The target is the meromycolate extension acyl carrier protein from Alphaproteobacteria.

Target sequence: MTREAIFNDLNEIFADVLDLGDLSLTEATIADDVEEWDSLSHIRLVVSIEQHYGFKFTTAEIEALKSVGDLVDCIQKKTG

Starting nanobody, numbered sequentially along the chain: EVQLVESGGGLVQAGGSLRLSCVASGIDVEDAALAWYRQPPGNERDWVATIYLGIAVYADSVKGRFTVSRDNAKNTLYLQMNSLEPEDTATYYCWDDMKDIWGQGTLVTVSS

Predicted complex (target, then binder):
Amino acid sequence: MTREAIFNDLNEIFADVLDLGDLSLTEATIADDVEEWDSLSHIRLVVSIEQHYGFKFTTAEIEALKSVGDLVDCIQKKTG
Amino acid sequence: EVQLVESGGGLVQAGGSLRLSCVASGIDVEDAALAWYRQPPGNERDWVATIYLGIAVYADSVKGRFTVSRDNAKNTLYLQMNSLEPEDTATYYCWDDMKDIWGQGTLVTVSS
């Protein structure tokens, strides 16, 4: 999948899980940039992404995620 | 069919402890994203704790007092509640995030 397509998907998933009306994620976005992105929502985001794309993250992959760019990289690798 | 059945609720004095159980069927707790929520009388459900892939996270109000864990052999999720306060009085539910399935709830009443 293209990075643009993944970003479009993630904008929807994040907005839905975080209950936000409008969200524009970038490569550099981290959890500290988004108040609603806390420990609970992090797990809920991971699960929602897994269900959307039909793959599973490993624990190591979850712990290595630092930014949305890292997340998109991981999604590209697992869907490619 | 996925089912979650909570038990272990009851009446306890402030400062006491209880352990809640959530027995699962139709899923493996080892692979599931499972959470505890609680609904105080007359209020909305509040998140308590979540466990997924060995990662456990807690609401600030229960950190250090509550521990979530699993017994994969018994396919059961636990919530160990220590140093209970009257504010912990609620119906406690387990929830499967992936399946969006709730248990029936178990009532915990903490008296002063």
């Amino acid at each position: 999948m293209t990075r643009e397509a993944i970003f479009n998907d993630l904008n929807e998933i994040f907005a839905d899980v975080l209950d936000l009306g409008d969200l524009s994620l970038t490569e550099a976005t981290i959890a500290d940039d988004v108040e609603e992105w806390d420990s609970l929502s992090h797990i809920r985001l991971v699960v929602s992404i897994e269900q959307h794309y039909g793959f599973k993250f490993t624990t190591a992959e979850i712990e290595a995620l630092k930014s949305v760019g890292d997340l998109v990289d991981c999604i590209q690798k697992k869907t490619g | 069919e996925v089912q979650l059945v909570e038990s272990g609720g009851g009446l306890v004095q402030a400062g006491g402890s209880l352990r809640l159980s959530c027995v699962a069927s139709g899923i493996d707790v080892e692979d599931a994203a499972l959470a505890w929520y609680r609904q105080p009388p007359g209020n909305e459900r509040d998140w308590v704790a979540t466990i997924y892939l060995g990662i456990a996270v807690y609401a600030d109000s229960v950190k250090g007092r509550f521990t979530v864990s699993r017994d994969n052999a018994k396919n059961t999720l636990y919530l160990q509640m220590n140093s209970l306060e009257p504010e912990d009085t609620a119906t406690y539910y387990c929830w499967d995030d992936m399946k969006d399935i709730w248990g029936q709830g178990t009532l915990v009443t903490v008296s002063s």

All structures and effects on binding described here are computed predictions, not measurements.

## Mutant 1: Y52M, I55A, D97L

In the starting nanobody, CDR2's Tyr52 lies against target Ile43, Val47 and Glu50 and hydrogen-bonds to that glutamate. Binder Ile55 contacts target Thr59 and Ile62, while Asp97 in CDR3 meets target Val47.

Replacing all three ranks far lower, and the parent stays. No reliable binding geometry emerges. Losing the tyrosine's ring and hydroxyl may matter, but the changes cannot be separated.

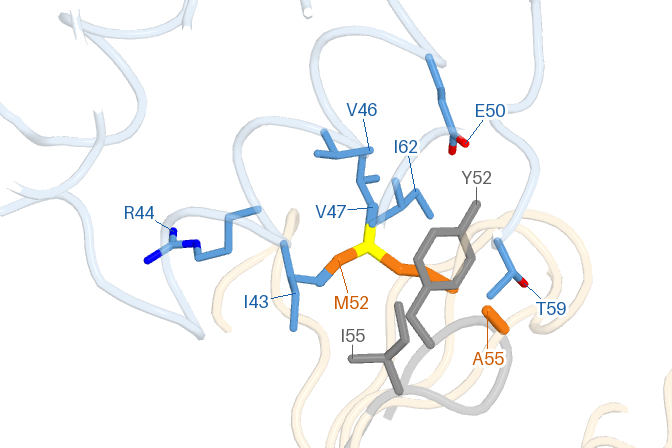
Y52M and I55A near target Ile43, Val47, Glu50, Thr59 and Ile62, with old side chains gray, new ones orange and target residues blue. In every panel, a dashed line is a polar contact in that particular model; the description keeps to bonds found in a majority of the models.

## Mutant 2: A33F, G54V

Ala33 in CDR1 only grazes target Val47, and Gly54 in CDR2 has no consistent partner.

The pair underperforms badly in silico and is dropped. The complex is too uncertain to show what either larger side chain does.

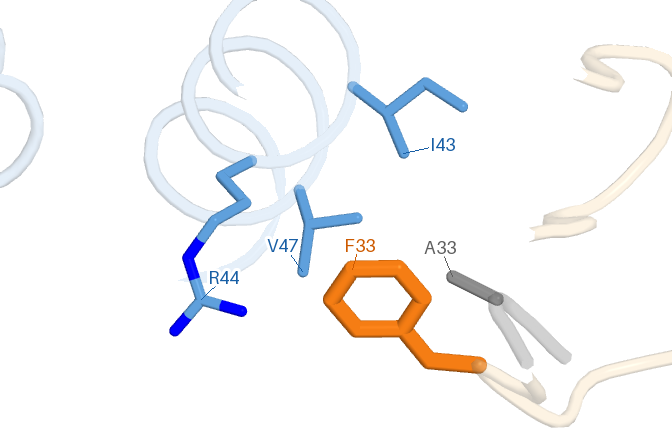
A33F with target Ile43, Arg44 and Val47.

## Mutant 3: A33F, D97E

Binder Ala33 again becomes phenylalanine, now with Asp97 lengthened to glutamate. Both old residues sit by target Val47.

This mutant ranks higher and becomes the parent. Phe33 covers target Ile43, Arg44 and Val47, while Glu97 rests against Arg44 and forms a salt bridge with it. Binder Tyr37 also hydrogen-bonds to Arg44, and binder Thr50 and Val57 pick up target Leu40 and Ile43, respectively. Binder Met98 loses a backbone hydrogen bond to target Gln51. The ring probably buries a greasy helix face while the longer acid reaches the positive charge, though neither is tested alone.

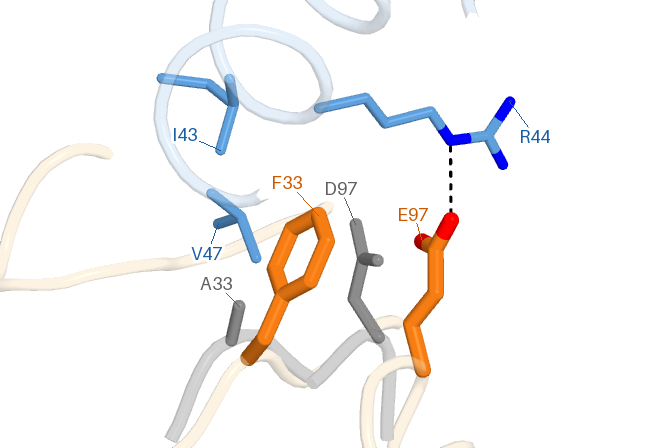
A33F and D97E with target Ile43, Arg44 and Val47.

## Mutant 4: F33P, I55L

The parent's Phe33 spans target Ile43, Arg44 and Val47, and its Ile55 leans on target Thr59 and Ile62.

The changes are expected to hurt substantially, so neither is kept. Pro33 retains only Val47, and Leu55 shifts to Ile43. Binder Asp31 and Met98 gain backbone hydrogen bonds to target Lys56 and Gln51, but these apparently cannot offset the lost hydrophobic coverage.

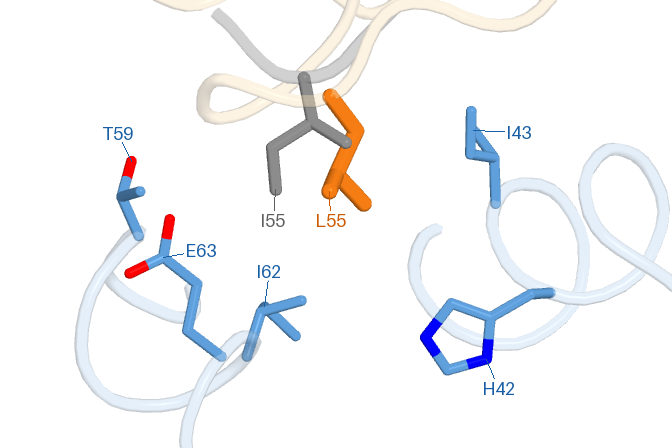
I55L with target His42, Ile43, Thr59 and Ile62.

## Mutant 5: I55M, A56T, V57A

Three consecutive CDR2 residues change. Ile55 contacts target Thr59 and Ile62, Ala56 has no regular contact, and Val57 touches target Ser39 and Ile43.

The mutant outperforms the parent in silico, and all three changes carry forward. Met55 reaches target Ile43, Val46 and Ile62, Thr56 brushes Ile43, and Ala57 sits against Ser39 and Leu40. Binder Thr50 adds target Ile43, although binder Leu53 loses a backbone hydrogen bond to target Thr59 and Glu97 nestles less against target Arg44. Flexible methionine may fit between the hydrophobic side chains while the small alanine lets the loop settle close.

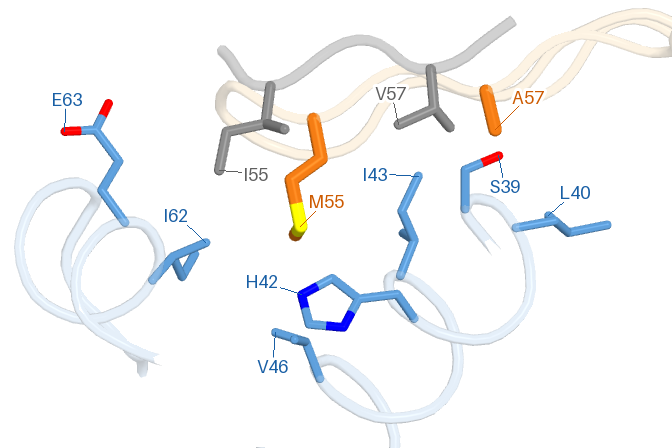
I55M and V57A with target Ser39, Leu40, Ile43, Val46 and Ile62.

## Mutant 6: F33V, M55L, A57V

Binder Phe33 covers target Ile43, Arg44 and Val47, Met55 meets target Ile43, Val46 and Ile62, and Ala57 adjoins target Ser39 and Leu40.

With branched side chains at all three positions, the design ranks much lower and is set aside. Val33 only skims Ile43 and Val47, Leu55 trades Val46 for target His42, and Val57 keeps alanine's partners. Reduced reach at 33 and 55 is a plausible cause.

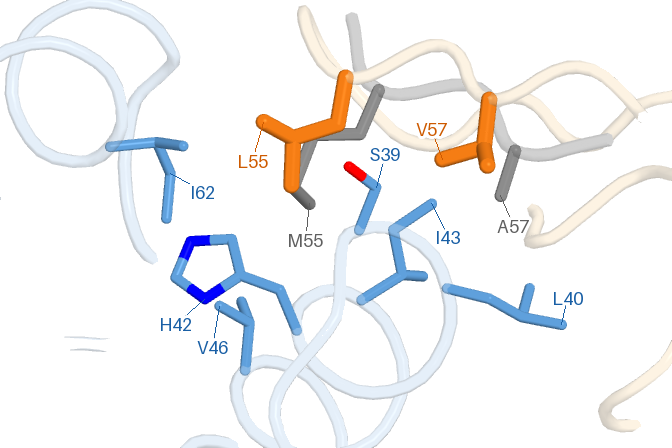
M55L and A57V with target Ser39, Leu40, His42, Ile43, Val46 and Ile62.

## Mutant 7: M55I, M98F

The parent's Met55 bridges target Ile43, Val46 and Ile62, and its Met98 in CDR3 touches target Val47.

These changes are expected to hurt and are not retained. Phe98 keeps Val47, but Ile55, like leucine before it, contacts target His42 instead of Val46. Binder Tyr52 and Leu53 gain target Val46 and Phe57, respectively, while Phe33 loses target Arg44. An unbranched side chain may suit position 55 better, though Phe98 could also be responsible.

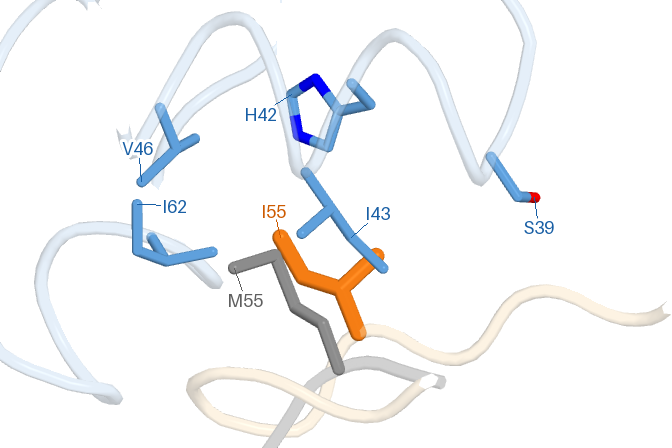
M55I with target His42, Ile43, Val46 and Ile62.

## Mutant 8: D28T

Asp28 in the binder's CDR1 makes no lasting contact with the target.

The mutant ranks about level with the parent, which stays. Thr28 also has no partner, probably explaining the indifference, and a new contact between binder Leu53 and target Ile62 brings no evident benefit.

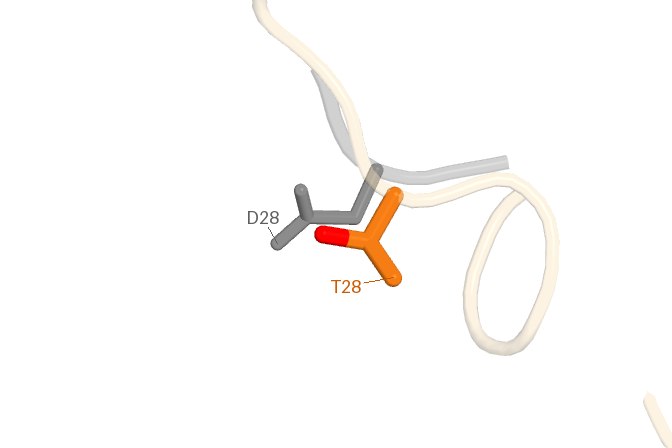
D28T, with no target residue near enough to draw.

## Mutant 9: L53A

Leu53 in CDR2 makes only glancing contact with target Glu50, Phe57 and Ile62.

Trimming it is expected to help, and this mutant becomes the parent. Ala53 has no stable target contact, so contacts do not explain the gain. Removing a poorly seated side chain may ease the loop's fit.

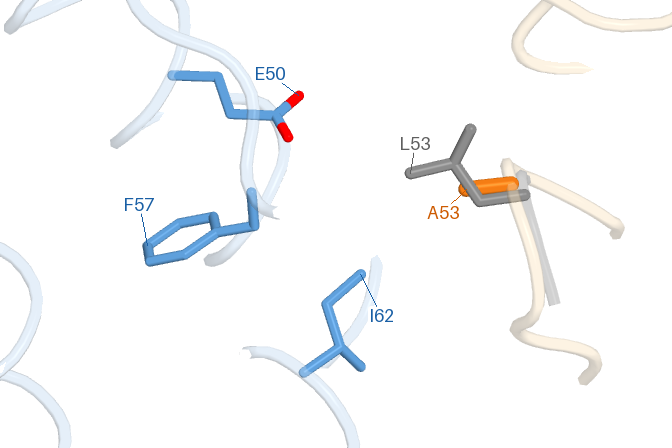
L53A with target Glu50, Phe57 and Ile62.

## Mutant 10: F33L, A57Q

Binder Phe33 lies across target Ile43, Arg44 and Val47, and Ala57 is beside target Ser39 and Leu40.

In silico, the mutant underperforms by a wide margin and is discarded. Leu33 scarcely reaches Ile43 and Val47. Gln57 hydrogen-bonds to Ser39 and touches Ile43 but leaves Leu40. As with proline and valine, a nonpolar side chain at 33 seems insufficient without the broad ring, although glutamine may share the blame.

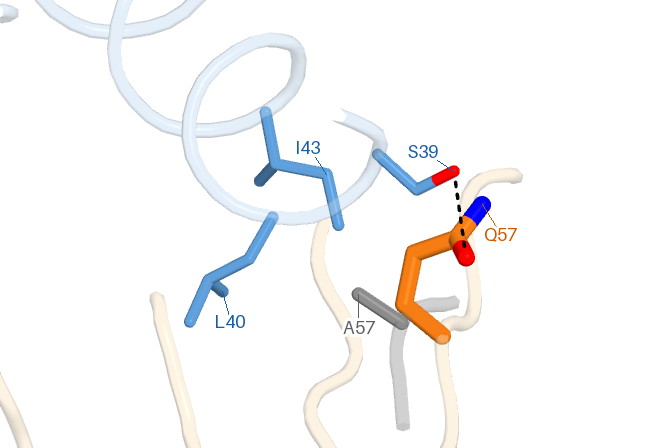
A57Q with target Ser39, Leu40 and Ile43.

## Mutant 11: Y52R, A57V, Y58F

In CDR2, Tyr52 contacts target Ile43, Val47 and Glu50, Ala57 meets target Ser39 and Leu40, and Tyr58 grazes Ser39.

The combination ranks far below the parent, which remains. No dependable arrangement of the chains is predicted. Tyr52 has the most contacts to lose, making its replacement a reasonable suspect.

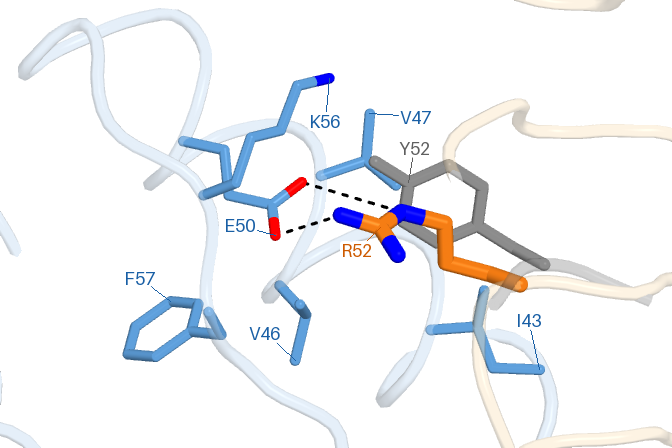
Y52R with target Ile43, Val47, Glu50 and Lys56.

## Mutant 12: A57L, Y58R

The binder's Ala57 rests by target Ser39 and Leu40, while its Tyr58 just brushes Ser39.

A large predicted loss follows, and both changes are dropped. Leu57 adds target Ile43, and Arg58 finds no partner. Binder Glu97 lies closer against target Arg44, but Thr50 loses target Ile43 and Met55 loses target Val46. Bulk at 57 may push neighboring residues off the helix.

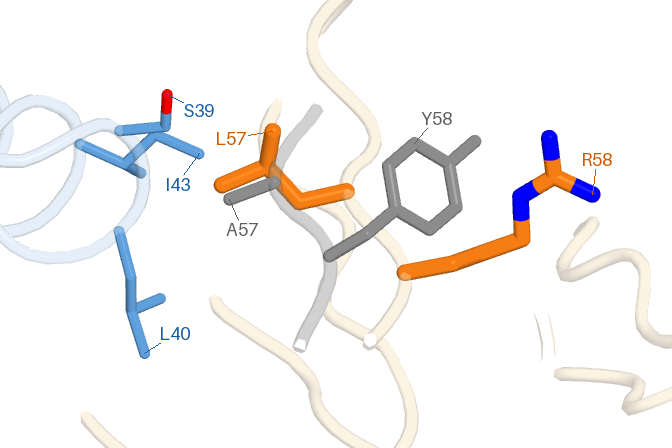
A57L and Y58R with target Ser39, Leu40 and Ile43.

## Mutant 13: Y52R, M98V

Binder Tyr52 lies on target Ile43 and Val47 and hydrogen-bonds to Glu50. Binder Met98 also touches Val47.

The mutant ranks much lower, leaving the parent in place. Arg52 keeps Ile43 and Val47 and forms a salt bridge with Glu50, but brings its positive charge near target Lys56. Val98 only skims target Val47 and Gln51. Repulsion and the missing ring may outweigh the new ion pair, with the shorter residue at 98 possibly contributing.

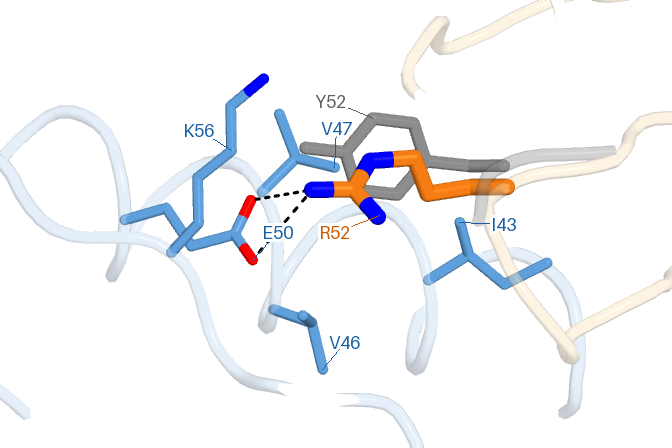
Y52R with target Ile43, Val47, Glu50 and Lys56.

## Mutant 14: G54V, K99R

Neither Gly54 in CDR2 nor Lys99 in CDR3 has a consistent target contact.

Together the changes outperform the parent in silico, and both are adopted. Val54 settles against target Thr59 and Ile62, the pair that binder Ile55 originally covered. Arg99 makes no steady contact, and binder Met98 loses target Val47. Valine's added packing is the likelier explanation, though it is not isolated. G54V and A33F fared badly together in mutant 2 yet now coexist, so their value appears to depend on the surrounding sequence.

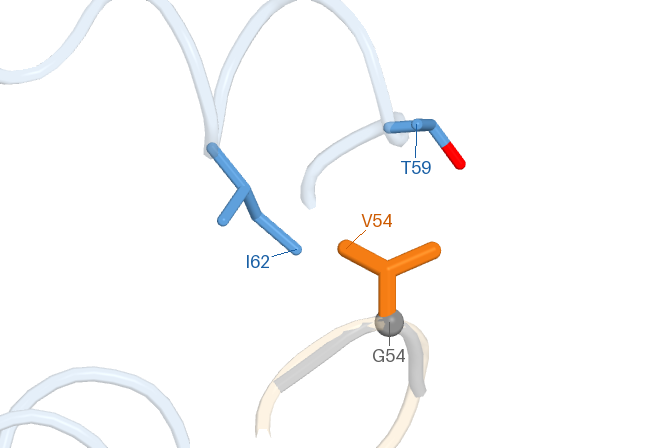
G54V with target Thr59 and Ile62.

## Mutant 15: Y52D, T56N

The parent's Tyr52 engages target Ile43, Val47 and Glu50, while its Thr56 lightly touches Ile43.

The pair is expected to hurt severely and is rejected. The binder's placement becomes uncertain. Aspartate would plausibly leave the hydrophobic surface uncovered and repel Glu50.

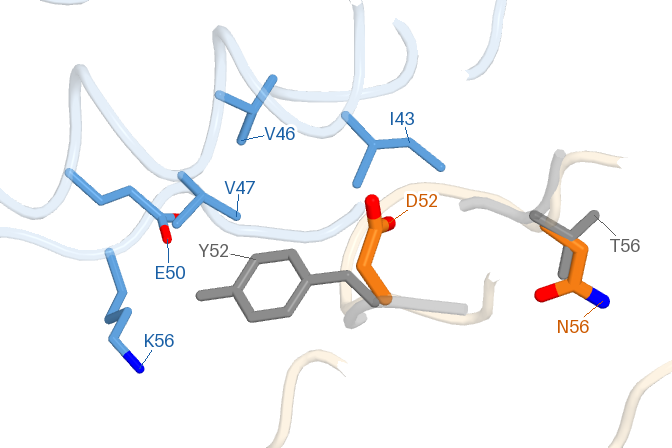
Y52D and T56N, overlaid on the parent's pose, with target Ile43, Val47 and Glu50.

## Mutant 16: Y52N, E97L

Binder Tyr52 covers target Ile43 and Val47 and hydrogen-bonds to Glu50, and binder Glu97 forms the salt bridge with target Arg44.

This mutant ranks far lower, so the parent stands. No credible complex is predicted, perhaps because asparagine lacks the ring's reach and leucine cannot pair with a charge.

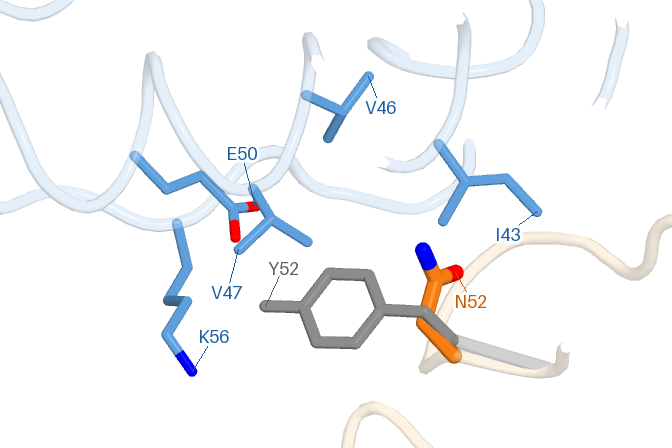
Y52N, overlaid on the parent's pose, with target Ile43, Val47 and Glu50.

## What the predictions favor

Mutant 14 is the best overall, ranking far above the start with a confidently predicted interface. It carries A33F, L53A, G54V, I55M, A56T, V57A, D97E and K99R.

Final sequence: EVQLVESGGGLVQAGGSLRLSCVASGIDVEDAFLAWYRQPPGNERDWVATIYAVMTAYADSVKGRFTVSRDNAKNTLYLQMNSLEPEDTATYYCWDEMRDIWGQGTLVTVSS

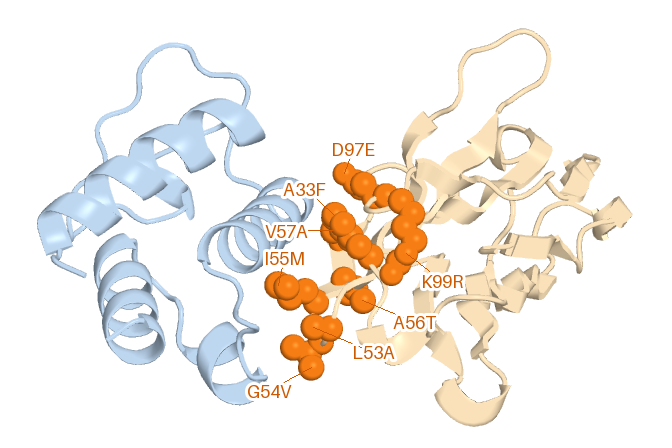
The final complex, with the target pale blue, the binder pale orange and changed side chains as orange spheres.

The predictions favor covering the target's hydrophobic helix face at Leu40, Ile43, Val46 and Val47, along with nearby Ile62. Binder Phe33 and Tyr52 supply broad rings over Ile43 and Val47, and flexible Met55 links Ile43, Val46 and Ile62. Binder Trp47 and Thr50 cover Leu40, and Val54 adds a compact hydrophobe against target Thr59 and Ile62. At the polar edges, Tyr52 hydrogen-bonds to target Glu50 and Glu97 pairs with target Arg44. Alanine is favored at binder positions 53 and 57.

The predictions argue against replacing either ring, using branched residues at 55, adding bulk at 57, or placing positive charge near target Lys56. Most of these inferences come from combined changes, and only L53A improves the ranking in a test on its own.